Student: A histidine sits in a loop at this binding site, between an arginine-bearing helix and strands carrying leucines and an isoleucine. It belongs to a MoaD family protein from a Candidatus Bathyarchaeota archaeon.

The target sequence is: MSVRVRVLLHANFRETVGKREIIEEINSNSTLRDILDKLAQKYGRDFKQIVDPGTGAISLEFLVSINGRIMRDANVKLNNDDVLILSIPVGGG

The starting antibody Fv is: VH: EVQLVQSGAEVKKPGESLRISCKGSGYDFTNHLISWVRQMPGKGLEWMGRILPYSSGSNYSPSFQGHVTLSADKSISTAYLQWSSLKASDTAIYYCARDSWLQYFYFDSWGQGTLVTVSS VL: DIQMTQSPSSLSASVGDRVTITCRASQSVDDDLNWYQQKPGKAPKLLIYAASRLQSGVPSRFSGRLSGTDFTLTISSLQPEDFATYYCQQDYGRYATFGQGTKVEIK

How should I read your answers?

Tutor: Every structure and binding outcome here is a computational prediction, with nothing measured. H: and L: mark the antibody's heavy and light chains, each numbered sequentially, and unprefixed residues are the target's. Each mutant is compared with the parent sequence, the best design so far.

Student: H:Tyr54 lies against Ile70 and Arg72, hydrogen bonding to the latter, and H:Leu102 rests on Gly68. Keep, cut or indifferent: H:tyrosine 54 to arginine with H:leucine 102 to aspartate?

Tutor: Cut; predicted binding worsens. No reliable binding arrangement emerges. Both edits introduce charge, and an arginine beside Arg72 may be repelled.

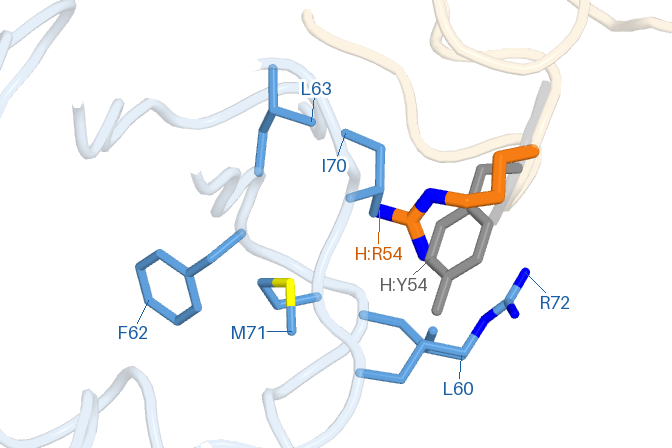
H:tyrosine 54 to arginine near Ile70 and Arg72, with the old side chain gray, the new one orange and target residues blue. In every panel, a dashed line is a polar contact in that particular model; the discussion ignores those that don't recur across predictions.

Student: H:Arg50 has no stable contact, and H:Ser55 grazes Leu60. Is binding impaired by H:arginine 50 to glycine with H:serine 55 to asparagine?

Tutor: Yes, it is predicted to be impaired. The mutant's placement is uncertain, and such sparse original contacts don't explain why.

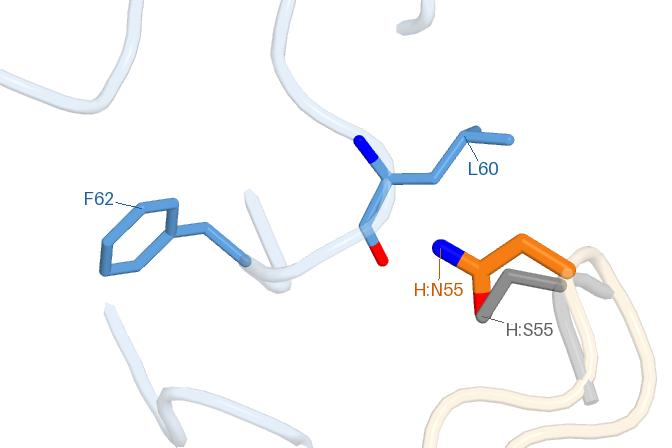
H:serine 55 to asparagine near Leu60 and Phe62, with the mutant laid onto the parent's pose.

Student: L:Tyr92 leans on Arg14 in the helix. Gain, loss or no change from L:tyrosine 92 to phenylalanine with H:arginine 50 to lysine?

Tutor: A predicted loss, with no dependable pose. Both edits are conservative, and I can't tell which matters.

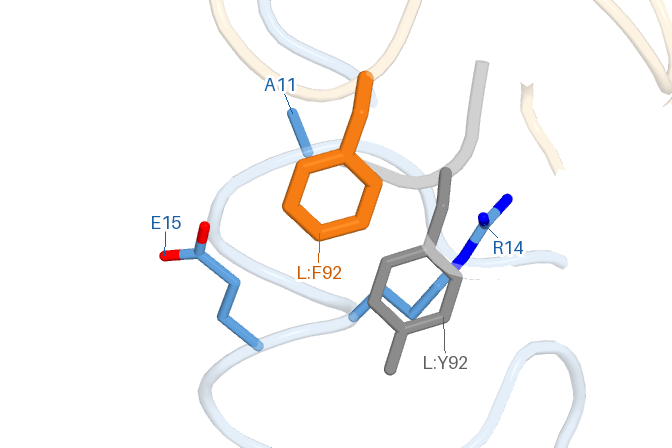
L:tyrosine 92 to phenylalanine near Ala11, Arg14 and Glu15.

Student: H:Asn31 touches Ile70 and hydrogen bonds to the Gly68 and Ile70 backbone, while H:Leu33 lacks a steady partner. Do H:asparagine 31 to serine and H:leucine 33 to tyrosine make a better binder?

Tutor: No, a poorer one in the prediction, and its position is unresolved. Serine may be too short for those bonds, or tyrosine too bulky.

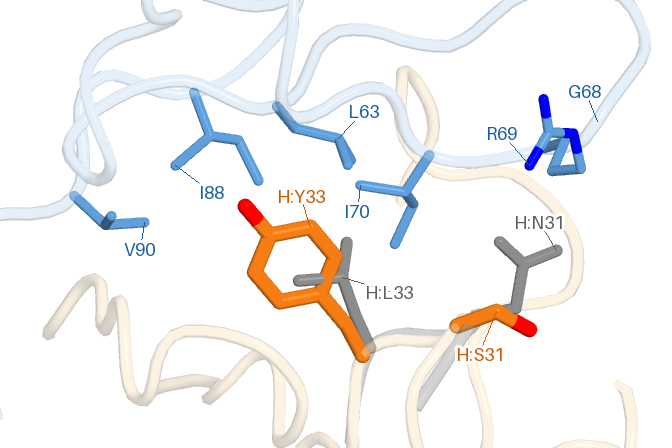
H:asparagine 31 to serine and H:leucine 33 to tyrosine near Gly68, Ile70 and Val90, with the mutant laid onto the parent's pose.

Student: H:Ser56 makes no lasting contact. How is the favourability of binding affected by H:serine 56 to leucine, plus L:tyrosine 92 to tryptophan beside Arg14?

Tutor: It is predicted to go down. No convincing complex forms, perhaps because one of the larger side chains is hard to accommodate.

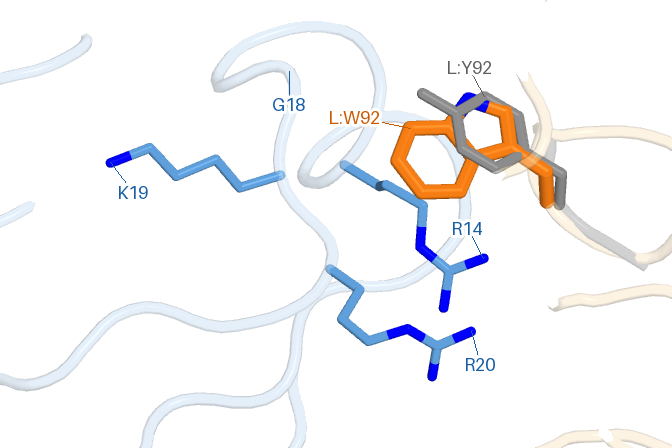
L:tyrosine 92 to tryptophan near Arg14 and Arg20.

Student: L:Gly93 brushes His10 and Ala11, and L:Arg94 brushes Asn12 and Pro89. Do L:glycine 93 to aspartate and L:arginine 94 to isoleucine improve recognition?

Tutor: No; predicted recognition is about the same, so the parent stays. The aspartate skims His10, the isoleucine skims Ala11 and Ile88, and H:Tyr54 loses its bond to Arg72. Both edited positions seem peripheral.

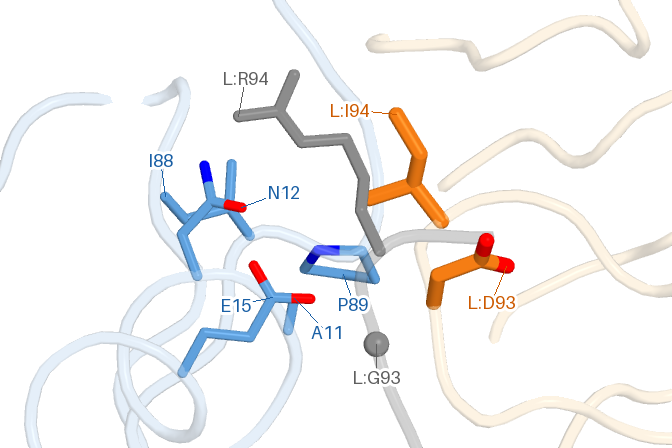
L:arginine 94 to isoleucine and L:glycine 93 to aspartate near Ala11, Asn12, Ile88 and Pro89.

Student: H:Ser58 bonds backbone to backbone with Gly91, and H:Phe105 sits against His10. What's your call on H:serine 58 to asparagine with H:phenylalanine 105 to leucine?

Tutor: Indifferent; predicted binding is essentially flat, and neither edit is kept. The Gly91 bond survives, plausibly because it needs no particular side chain. His10 loses its contacts with H:105 and L:Asp91, while H:Gln103 meets Leu8, perhaps compensating.

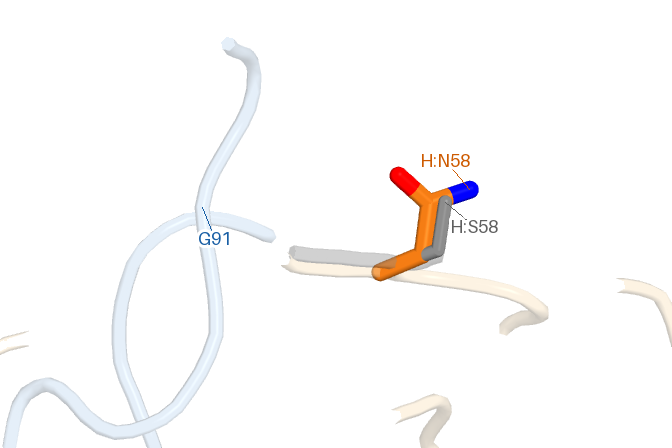
H:serine 58 to asparagine near Gly91, with the old binder laid onto the new pose.

Student: L:Asp91 makes a backbone hydrogen bond to His10, and H:Asn31 holds the Gly68 and Ile70 backbone. Is binding impaired by H:asparagine 31 to glutamine with L:aspartate 91 to glycine?

Tutor: Yes, impaired in the model, without a trustworthy pose. Glutamine's extra carbon may misplace the amide, or glycine may loosen the light-chain loop.

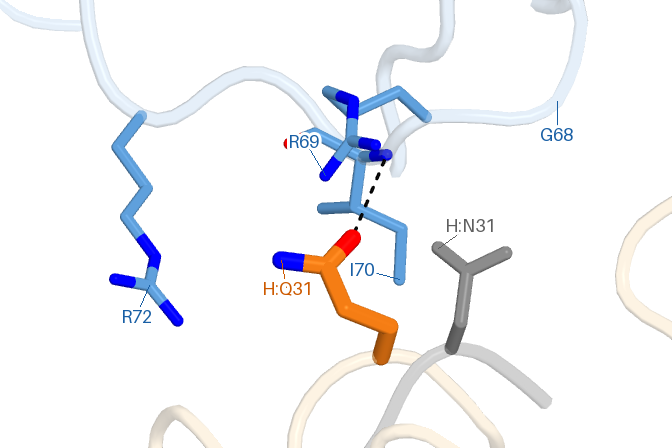
H:asparagine 31 to glutamine near Gly68, Arg69 and Ile70.

Student: H:Leu52 contacts Leu63, and H:Tyr54 covers Ile70 and Arg72. Gain, loss or no change from H:leucine 52 to phenylalanine with H:tyrosine 54 to methionine?

Tutor: A computed loss, with placement in doubt. Both new residues are hydrophobic, so shape may matter: methionine lacks a flat ring, and phenylalanine could crowd Leu63.

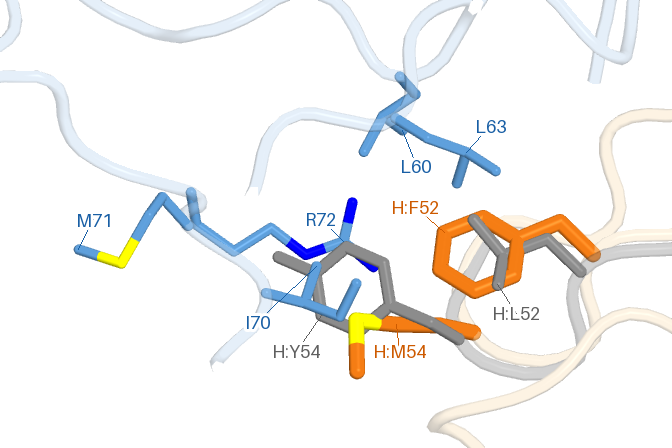
H:tyrosine 54 to methionine and H:leucine 52 to phenylalanine near Leu63, Ile70 and Arg72.

Student: H:Arg50 still has no steady partner, and H:Leu102 rests on Gly68. Do H:arginine 50 to valine and H:leucine 102 to glycine make a better binder?

Tutor: Yes, a far better one by prediction, and this becomes the parent sequence. The antibody shifts, H:Val50 packs against Pro89 and Val90, and H:Gly102 makes a backbone hydrogen bond to His10. H:Asn31 also reaches Arg69, H:Ser55 the Leu60 backbone and H:Phe105 Gly92. The L:Asp32 salt bridge to Arg14 and the L:Asp91 bond to His10 disappear.

Valine probably suits that nonpolar stretch, while glycine may let its loop settle against His10. Neither edit can be credited alone.

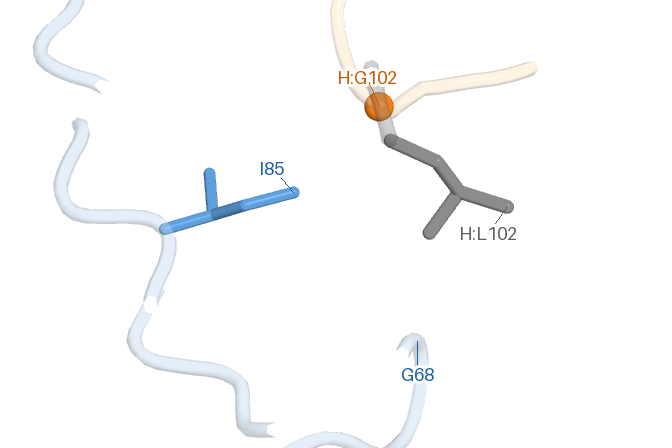
H:leucine 102 to glycine near Gly68 and Ile85.

Student: H:Gln103 lightly touches Leu8, His10 and Arg20, while L:Tyr95 has no consistent contact. How is the favourability of binding affected by H:glutamine 103 to glutamate with L:tyrosine 95 to arginine?

Tutor: It goes down in the prediction. The glutamate packs against Leu8 and makes a backbone hydrogen bond to Arg20, while the arginine only grazes Gly91. L:Asp32 regains Arg14, but L:Asp30 loses packing on Arg20, and backbone bonds from L:Asp91 to Gly93 and L:Tyr92 to Arg14 break. The light chain's grip may be disturbed.

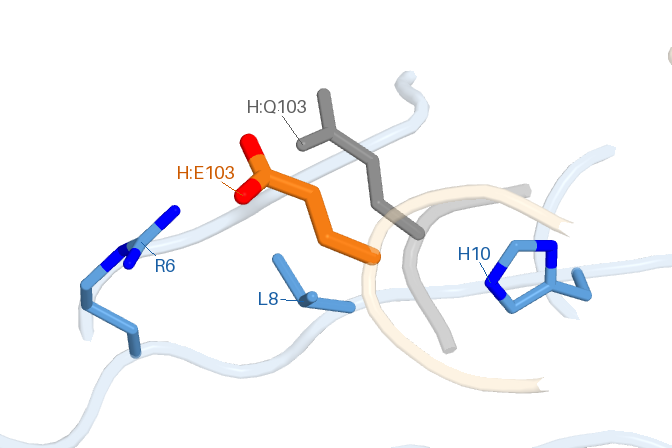
H:glutamine 103 to glutamate near Arg6, Leu8 and His10.

Student: H:Asn31 retains its bonds and touches Arg69 and Ile70. H:Tyr54 now spans Ile70, Met71 and Arg72, bonding to the Arg72 backbone. Do H:asparagine 31 to glycine and H:tyrosine 54 to phenylalanine improve recognition?

Tutor: No, predicted recognition is far worse, with no credible pose. Both edits remove hydrogen-bonding groups, so either could be responsible.

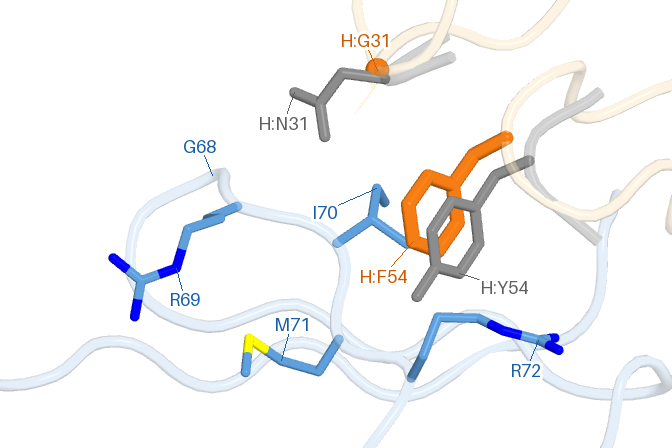
H:tyrosine 54 to phenylalanine and H:asparagine 31 to glycine near Gly68 through Arg72.

Student: Keep, cut or indifferent: that same H:tyrosine 54 to phenylalanine, paired with H:serine 56 to glycine, where the serine has no stable contact?

Tutor: Keep both; predicted binding improves, giving a new parent sequence. H:Phe54 still covers Ile70, Met71 and Arg72, H:Gly56 has no steady contact, and H:Asn59 gains a bond to the Pro89 backbone. The hydroxyl looks dispensable, which points to losing H:Asn31 as the previous mutant's problem. The gain could come from either edit.

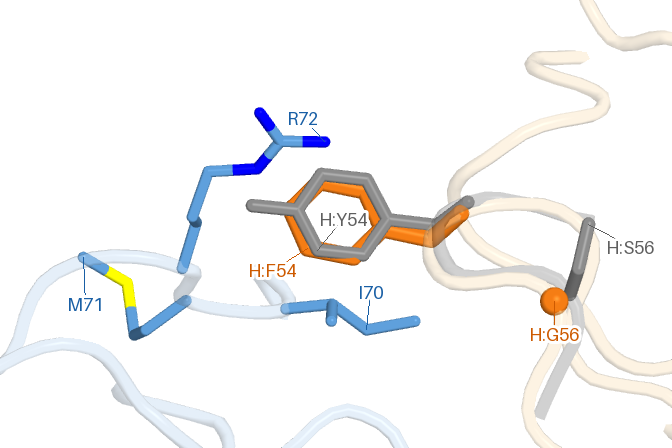
H:tyrosine 54 to phenylalanine and H:serine 56 to glycine near Ile70, Met71 and Arg72.

Student: H:Val50 sits on Pro89 and Val90, and H:Trp101 covers Leu63, Ser65, Gly68, Ile70 and Ile85. Is binding impaired by H:valine 50 to arginine with H:tryptophan 101 to threonine?

Tutor: Yes, the model finds it impaired. The pose moves, leaving arginine only brushing Pro89 and threonine brushing Leu63, Ser65 and Ile85. Contacts with His10, Val90 and Gly91 are lost elsewhere, despite new ones with Arg14 and Arg20. Weaker hydrophobic packing at both positions is a likely cause.

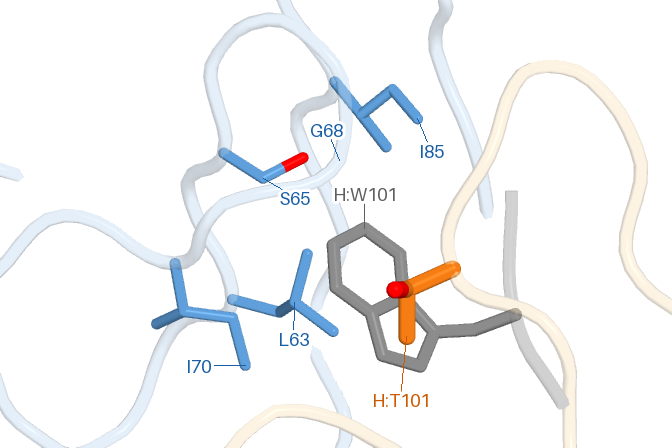
H:tryptophan 101 to threonine near Leu63, Ser65, Ile70 and Ile85.

Student: H:Trp101 covers that same patch, and H:Gln103 skims Leu8, His10, Arg20 and Ile85. Gain, loss or no change from H:tryptophan 101 to phenylalanine with H:glutamine 103 to glutamate?

Tutor: A predicted gain, and both edits stay. H:Phe101 keeps the patch except Gly68, so a smaller ring seems sufficient. H:Glu103 only grazes Leu8, His10 and Arg20. H:Asn59 trades its Pro89 bond for packing on Val90, and H:Phe105 leaves Val90 and Gly92. These contacts don't clearly explain the gain, though glutamate's earlier loss may have come from its partner, L:Arg95.

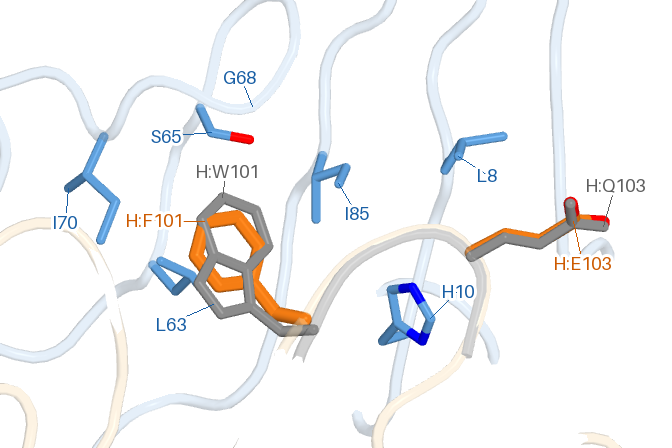
H:tryptophan 101 to phenylalanine and H:glutamine 103 to glutamate near Leu8, His10, Leu63 and Ile85.

Student: Which design is best overall?

Tutor: That last mutant, predicted to bind far better than the start, with a confidently modelled interface. It carries H:Val50, H:Phe54, H:Gly56, H:Phe101, H:Gly102 and H:Glu103.

Its sequence is: VH: EVQLVQSGAEVKKPGESLRISCKGSGYDFTNHLISWVRQMPGKGLEWMGVILPFSGGSNYSPSFQGHVTLSADKSISTAYLQWSSLKASDTAIYYCARDSFGEYFYFDSWGQGTLVTVSS VL: DIQMTQSPSSLSASVGDRVTITCRASQSVDDDLNWYQQKPGKAPKLLIYAASRLQSGVPSRFSGRLSGTDFTLTISSLQPEDFATYYCQQDYGRYATFGQGTKVEIK

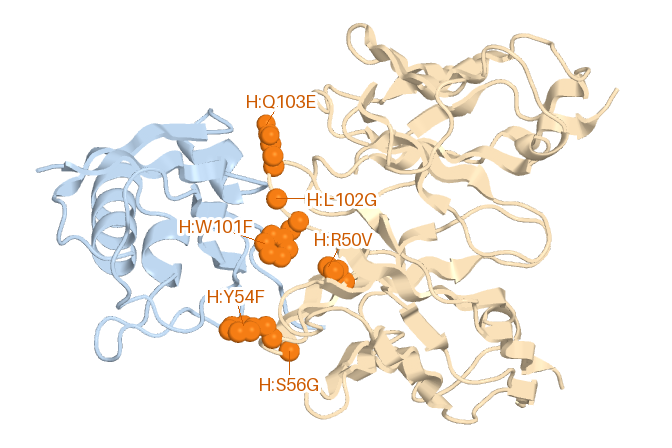
The final complex, with the target pale blue, the binder pale orange and side chains that differ from the start as orange spheres.

Student: What does this target want from a binder?

Tutor: The predictions favor aromatic rings at H:101, over Leu63, Ser65, Ile70 and Ile85, and at H:54, along Ile70 to Arg72. They favor asparagine at H:31 for the Gly68 and Ile70 backbone, and valine at H:50 together with glycine at H:102, whose backbone bonds to His10. H:Phe105 packs on His10 and Leu63, and the H:58 backbone holds Gly91. On the light chain, L:Asp30 and L:Asp32 pair with Arg20, while L:Tyr92 holds Arg14.

They argue against replacing H:Asn31 or L:Tyr92, giving up either ring at H:54 or H:101, or restoring arginine at H:50. Every edit came paired, so these single-position preferences remain inferences.